Scientist: The target is a retropepsin-like aspartic protease from Nannocystis: MNSRHGIAHPFTETAVSGFGALVQPLVHVQLRADPSRDWSLQIRALVDTGASITLIQRPYLRELGLDPERLGPPQSFASATGAATCHAARVDLRIGRRRQPDGPILSQRTVYFTDANLPVPILLGQRGVLDSLQLVHNNCGSSPSFRLNMP

The starting minibinder is: PTVTEYDDGTVEITIPLEEVDLDDFANELMVEGYLVVIGRQNGRLRAIVIRGLDLYHAEVEVDDERRVVRLRYNTNQ

Co-folded model of the target and the binder:
């Protein structure tokens, strides 16, 4: 297998009233608390190179079988829409495409489960997640795509 | 798709089969303020329903005769 080419992810068109279609780097991520557990259902994630940390909608803690009271007190942070909180947890992530869950597996990375409103369920940020991957971005031409490879 | 809420806390969500692909690892739909995710895990159909900050694991029933999938959970689980 030539890992340098990874899995190609098409950009997803999102209609925005008054602006036509927007193209977003969406992937489908599965989570698990540790290797002894099954992978979650696939969850939409935005590849967000401008984000420092990975944020996940808090209800997904329950999908992973994690109890927020056992994760310690929530931490406060400023979100785009105001003050919010998060719980840090270590999880495995598997990054794939719809119907094709084969892709990079990142083991035991710290992510943050937030009550802030997110535009998608998961924002993949740099620390511990994107900084462990090679992103190849091709937005020119007739078939824009991106790849996320294990280095 | 439709949502039926019962007095005992049971919620039933009915989705036409043409709106999901049950061979996918995830189908994501918004139904009357309920975020529904249906997909396969280890060859088995699973569904979760998210409302606000709550997540529920729903039972999944495929009704081929009526061409729908039904999700059912109780808010007290």
């Amino acid at each position: 297998m030539n890992s340098r080419h990874g899995i190609a992810h098409p950009f997803t068109e999102t209609a925005v009233s008054g602006f036509g279609a927007l193209v977003q780097p969406l992937v489908h991520v599965q989570l698990r608390a540790d290797p002894s557990r099954d992978w979650s259902l696939q969850i939409r994630a935005l590849v967000d190179t401008g984000a420092s940390i990975t944020l996940i909608q808090r209800p997904y803690l329950r999908e992973l079988g994690l109890d927020p009271e056992r994760l310690g007190p929530p931490q406060s942070f400023a979100s785009a829409t105001g003050a919010a909180t998060c719980h840090a947890a270590r999880v495995d992530l598997r990054i794939g495409r719809r119907r094709q869950p084969d892709g990079p597996i990142l083991s035991q990375r710290t992510v943050y489960f937030t009550d802030a409103n997110l535009p998608v369920p998961i924002l993949l940020g740099q620390r511990g997640v994107l900084d462990s991957l090679q992103l190849v971005h091709n937005n020119c031409g007739s078939s824009p795509s991106f790849r996320l490879n294990m280095p | 798709p439709t949502v039926t809420e019962y007095d005992d806390g049971t919620v039933e969500i009915t989705i036409p089969l043409e709106e999901v692909d049950l061979d996918d690892f995830a189908n994501e739909l918004m139904v009357e303020g309920y975020l529904v995710v249906i997909g396969r895990q280890n060859g088995r159909l699973r569904a979760i329903v998210i409302r606000g900050l709550d997540l529920y694991h729903a039972e999944v029933e495929v009704d081929d005769e009526r061409r729908v999938v039904r999700l059912r959970y109780n808010t007290n689980q």

Colleague: All structures and effects on binding here are a prediction model's best guesses, not measurements.

Scientist: The first trial pairs F25Y with N42R in the binder's loops. F25 rests against target Q42, R99 and P101, and N42 hydrogen-bonds to target D38. How does the variant fare?

Colleague: Better in the prediction, so it becomes the baseline. R42 forms a salt bridge with target D38, while Y25 only grazes the target and binder D24 loses its bridge to target R99. The new charge pair may outweigh those losses, but neither mutation is tested alone.

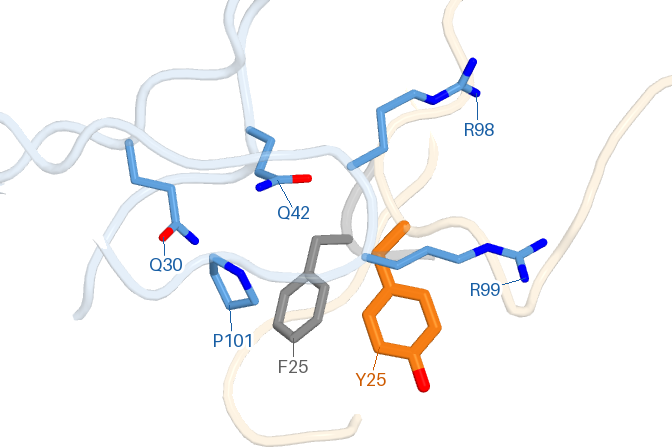
F25Y, with the old side chain gray, the new one orange, and target residues including Q42, R98 and R99 blue. Only one of the repeated predictions is pictured each time, with dashes for its possible hydrogen bonds; the text goes by what most predictions agree on, which may be fewer bonds.

Scientist: D24F and E28M replace acids that pair with target R98 and R44, respectively. Should binding hold, rise or fall?

Colleague: It is likely to fall sharply. F24 lies against target R98 and R99, and M28 against R44 and P121, but nonpolar contact seems a poor substitute for balancing the arginines' charge.

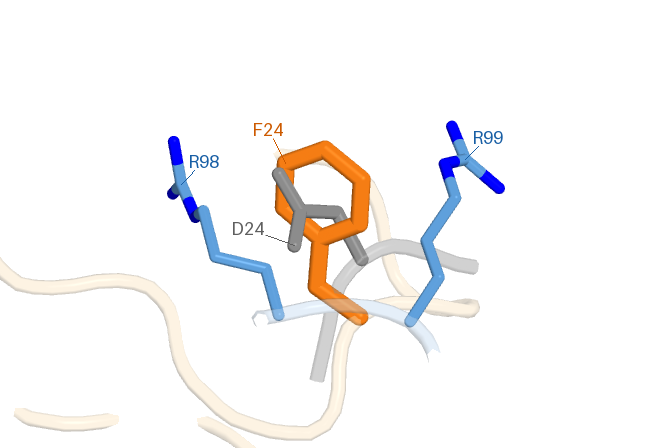
D24F beside target R98 and R99.

Scientist: Next come A26F and V68E. Loop residue A26 touches target H28 and R98, while strand residue V68 has no lasting contact. Do they hurt binding?

Colleague: No, they are predicted to help, and both join the baseline. F26 keeps a backbone hydrogen bond to target R98 and also reaches Q42, while E68 stays off the interface. The ring plausibly covers more surface, though its effect isn't isolated.

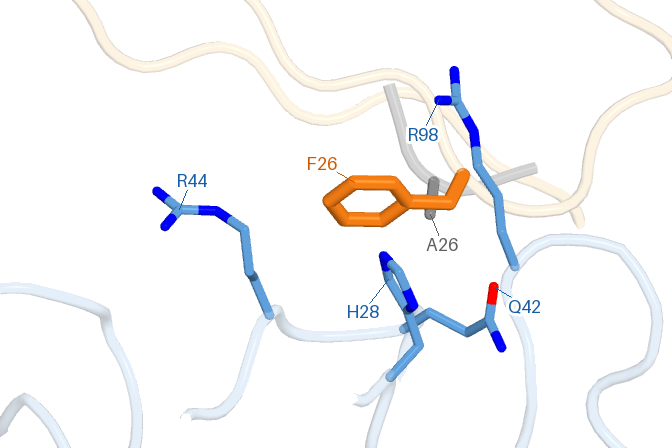
A26F among target H28, Q42, R44 and R98.

Scientist: D21P removes a loop's salt bridge to target R99, and I48N changes a strand residue lying against target L41. How does that compare with the baseline?

Colleague: Far worse, as modelled. P21 makes no stable contact, and N48 hydrogen-bonds to target E63, while binder H57 loses its hold on R62 and E63. Giving up either the charge pair or the hydrophobic contact could be responsible.

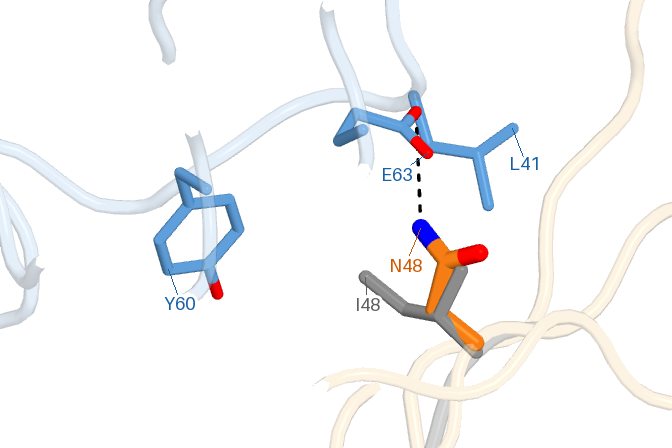
I48N near target L41, Y60 and E63.

Scientist: Strand residue L55 nestles against target P59, Y60, R62 and E63, its backbone hydrogen-bonded to R62. Is L55S expected to keep, gain or lose binding?

Colleague: To lose a great deal. No reliable bound arrangement emerges, which suggests that small, polar serine cannot replace leucine's grip on this helix.

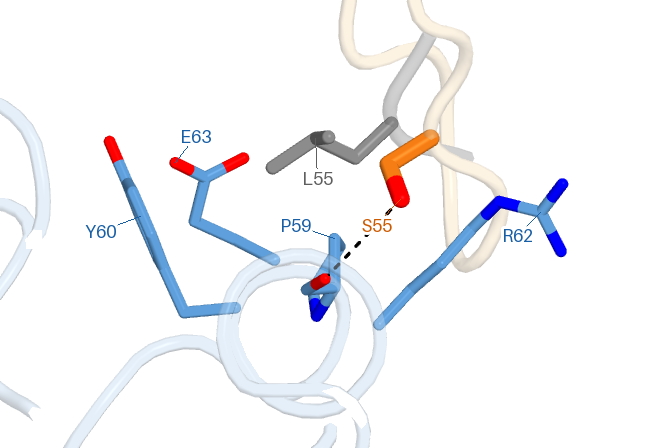
L55S with target P59, Y60, R62 and E63.

Scientist: On the same strand, H57 touches target R62 and hydrogen-bonds to E63. Does H57F hurt?

Colleague: No, predicted binding improves, and F57 enters the baseline. It presses against both residues, and binder Q77 gains contact with target R62. A nonpolar ring along those side chains' carbon stems appears worth more than the hydrogen bond.

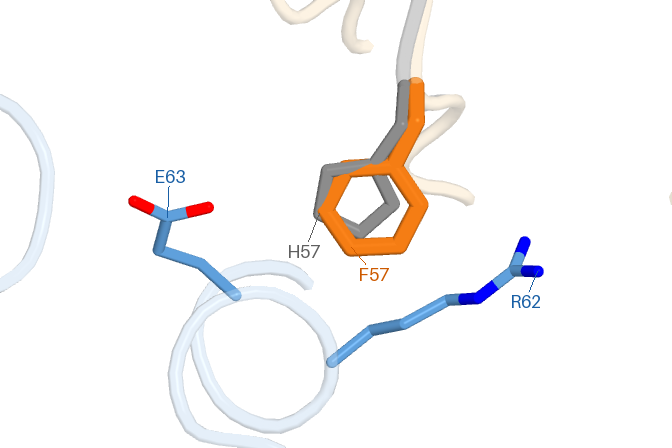
H57F beside target R62 and E63.

Scientist: How do L55W and Q77W fare? L55 sits against target P59, Y60 and R62, and the binder's terminal Q77 hydrogen-bonds to R62.

Colleague: Much worse in the prediction, with no convincing placement on the target. Tryptophan may be too bulky at 55, though W77 could share the blame.

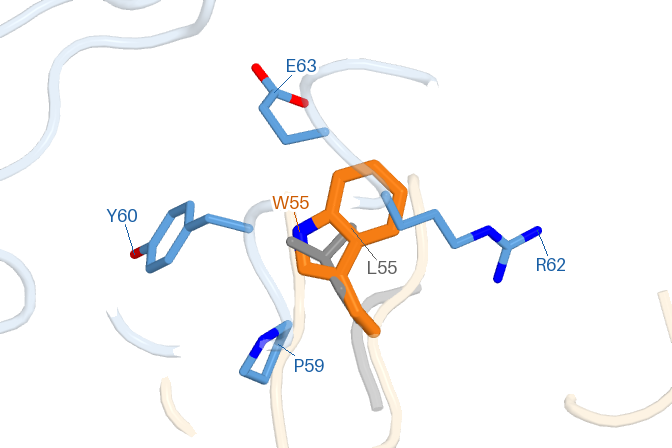
L55W overlaid on the earlier design's pose, with target P59, Y60, R62 and E63.

Scientist: F57L replaces the ring lying on target R62 and E63. Is a gain, a loss or no change expected?

Colleague: A loss. L57 only brushes those residues, and binder I50 and L53 lose contact with target P59 and D115, despite some new contacts elsewhere. The ring's breadth probably matters beyond simple hydrophobicity.

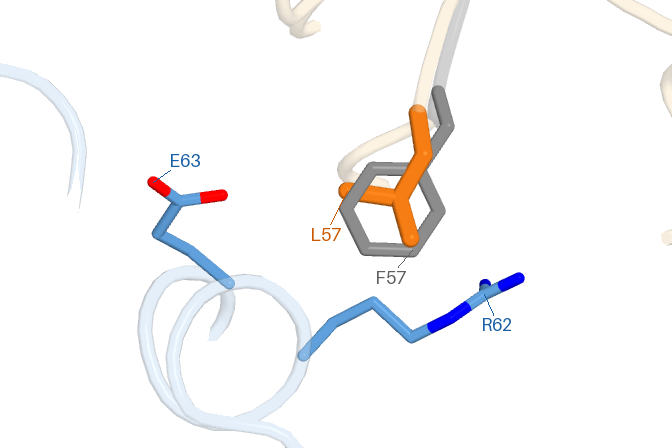
F57L next to target R62 and E63.

Scientist: Q41F and I48L both alter strands. Q41 touches target D38 and hydrogen-bonds to the W39 backbone, while I48 meets target L41. Does binding suffer?

Colleague: Yes, the computed loss is large. F41 still touches target D38 but cannot make the hydrogen bond, and L48 meets target L41 and E63. The missing bond is a plausible cause, as is the altered shape at 48.

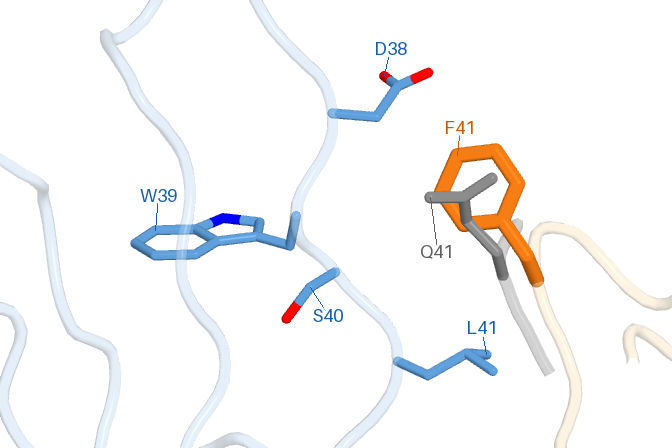
Q41F alongside target D38, W39, S40 and L41.

Scientist: Y25 now rests on target R99 and P101, and R42 pairs with target D38. How does Y25E with R42N compare?

Colleague: Predicted binding is about equal, so the baseline stays. E25 skims the target, and N42 hydrogen-bonds to target D38. Neither tyrosine nor arginine seems essential, although opposing effects could cancel.

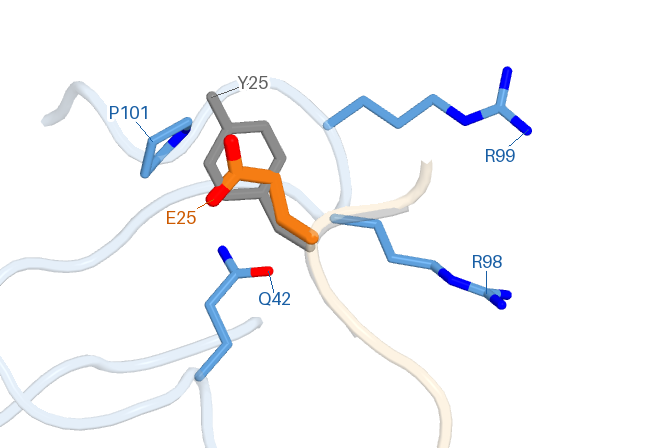
Y25E near target Q42, R98, R99 and P101.

Scientist: Y25P changes that same loop residue, and F57H replaces the ring against target R62 and E63. Which way should binding move, if at all?

Colleague: It is likely to weaken. P25 retains only target R99. H57 regains its hydrogen bond to target E63, but binder Q77 no longer leans on R62. Undoing the earlier gain at 57 could explain this, leaving proline's share unclear.

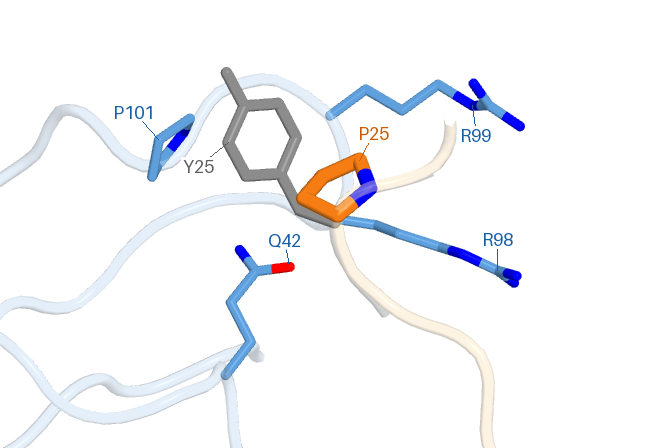
Y25P with target Q42, R98, R99 and P101.

Scientist: Do Y6R and F26Y hurt? Strand residue Y6 has no persistent contact, while F26 now lies among target H28, Q42, I43, R44 and R98.

Colleague: No, modelled binding is essentially unchanged, and neither is kept. R6 stays off the target and Y26 preserves the ring's contacts, so the hydroxyl apparently fits.

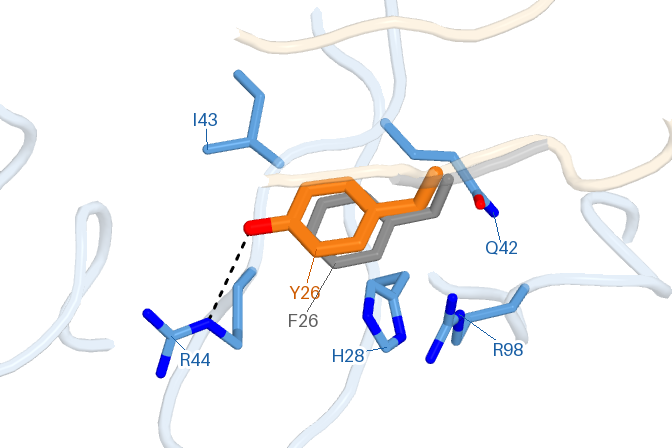
F26Y among target H28, Q42, I43, R44 and R98.

Scientist: Strand residue R46 touches target L41 and forms a salt bridge with E63, while loop residue G52 grazes target P59. How do R46V and G52L fare?

Colleague: Far worse, by prediction. V46 keeps target L41 but loses the bridge, and L52 finds no steady partner. Nearby, binder L53 and L55 lose some packing, so replacing the flexible glycine may compound the lost charge pair.

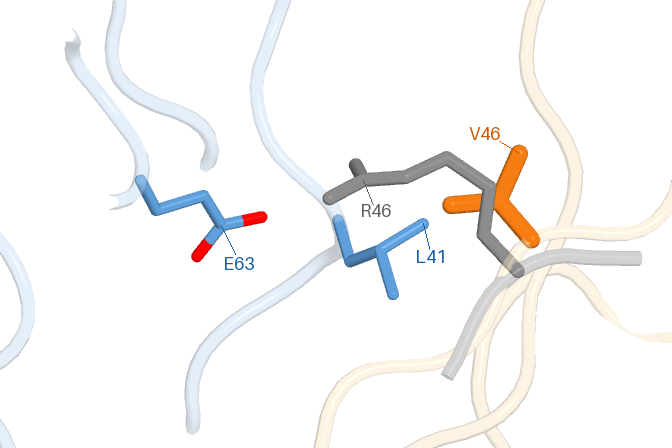
R46V beside target L41 and E63.

Scientist: Q41Y changes the contact with target D38 and W39, and L55Q the contact with target P59, Y60 and R62. Is binding expected to hold, grow or shrink?

Colleague: To shrink greatly, with no dependable complex predicted. This fits a need for leucine at 55, but losing the binder's Q41 may matter too.

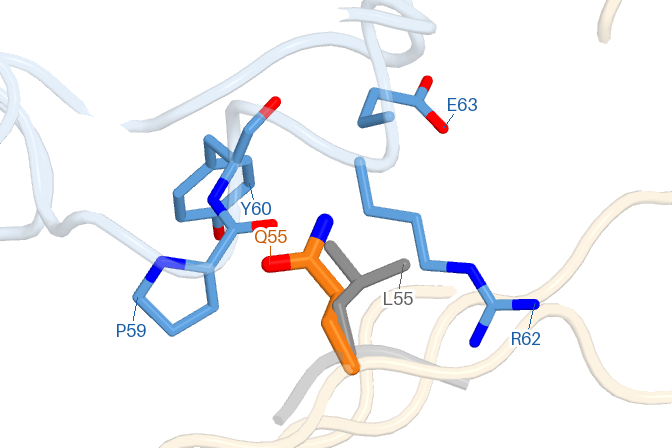
L55Q overlaid on the earlier design's pose, with target P59, Y60, R62 and E63.

Scientist: R40W and R46W replace two strand arginines. R40 just reaches target L41, while R46 lies against it and pairs with target E63. Do they hurt?

Colleague: Yes, severely in the prediction, which gives no trustworthy binding position. The lost salt bridge or crowding by two large rings might explain it.

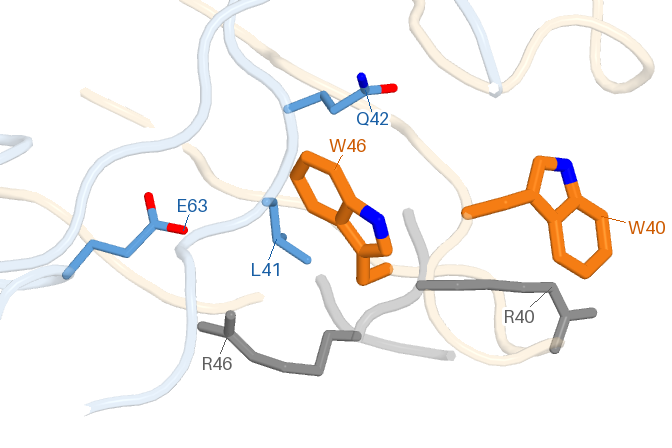
R46W and R40W near target L41, Q42 and E63.

Scientist: How does F26Y fare alone, changing the ring that meets target H28, Q42, I43, R44 and R98?

Colleague: About equally, as modelled, so F26 stays. Tyrosine keeps those contacts and the backbone hydrogen bond to target R98, suggesting that the shared ring does the work.

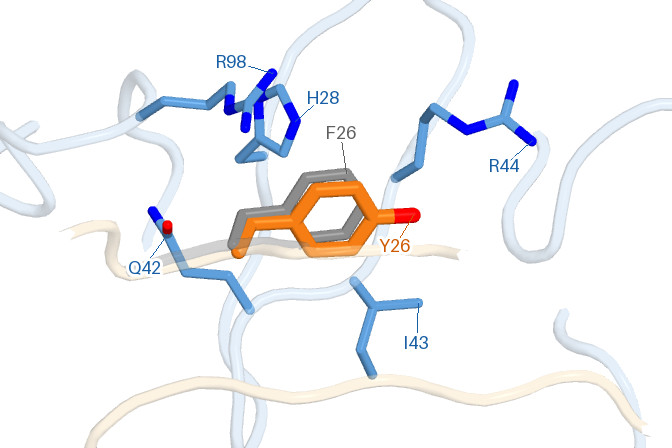
F26Y with target H28, Q42, I43, R44 and R98.

Scientist: Which design is best overall?

Colleague: The one carrying F25Y, A26F, N42R, H57F and V68E, predicted to bind far better than the start, with a confidently modelled interface: PTVTEYDDGTVEITIPLEEVDLDDYFNELMVEGYLVVIGRQRGRLRAIVIRGLDLYFAEVEVDDERREVRLRYNTNQ

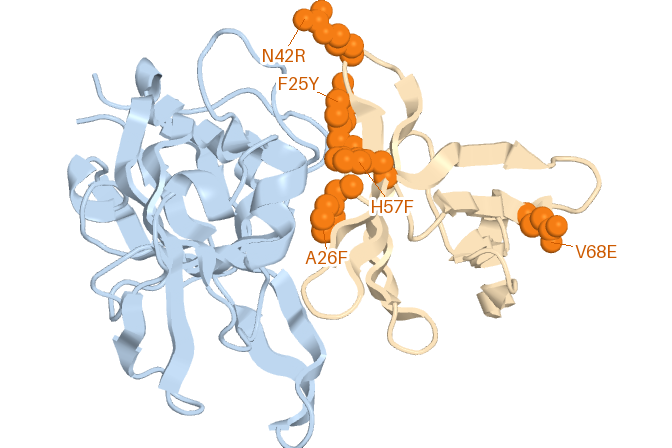
The final complex, with the target pale blue, the binder pale orange and side chains that differ from the start as orange spheres.

Scientist: What does this target want from a binder?

Colleague: The predictions favor nonpolar side chains on the target's P59 to E63 helix, most clearly leucine at binder position 55 and phenylalanine at 57. They also favor a ring at 26, either phenylalanine or tyrosine, against target H28, Q42 and their neighbors. Binder I48, I50 and L53 extend the packing.

Around these, the favored designs keep complementary polar groups: binder D21, D24 and E28 facing target R99, R98 and R44, binder R46 facing target E63, and binder Q41 bonding to the target's W39 backbone. That evidence comes from paired mutations, so individual contributions are uncertain. Binder positions 25 and 42 look more tolerant.

The predictions argue against polar or oversized residues at 55, leucine or histidine at 57, and trading the charge pairs or Q41's hydrogen bond for hydrophobic side chains.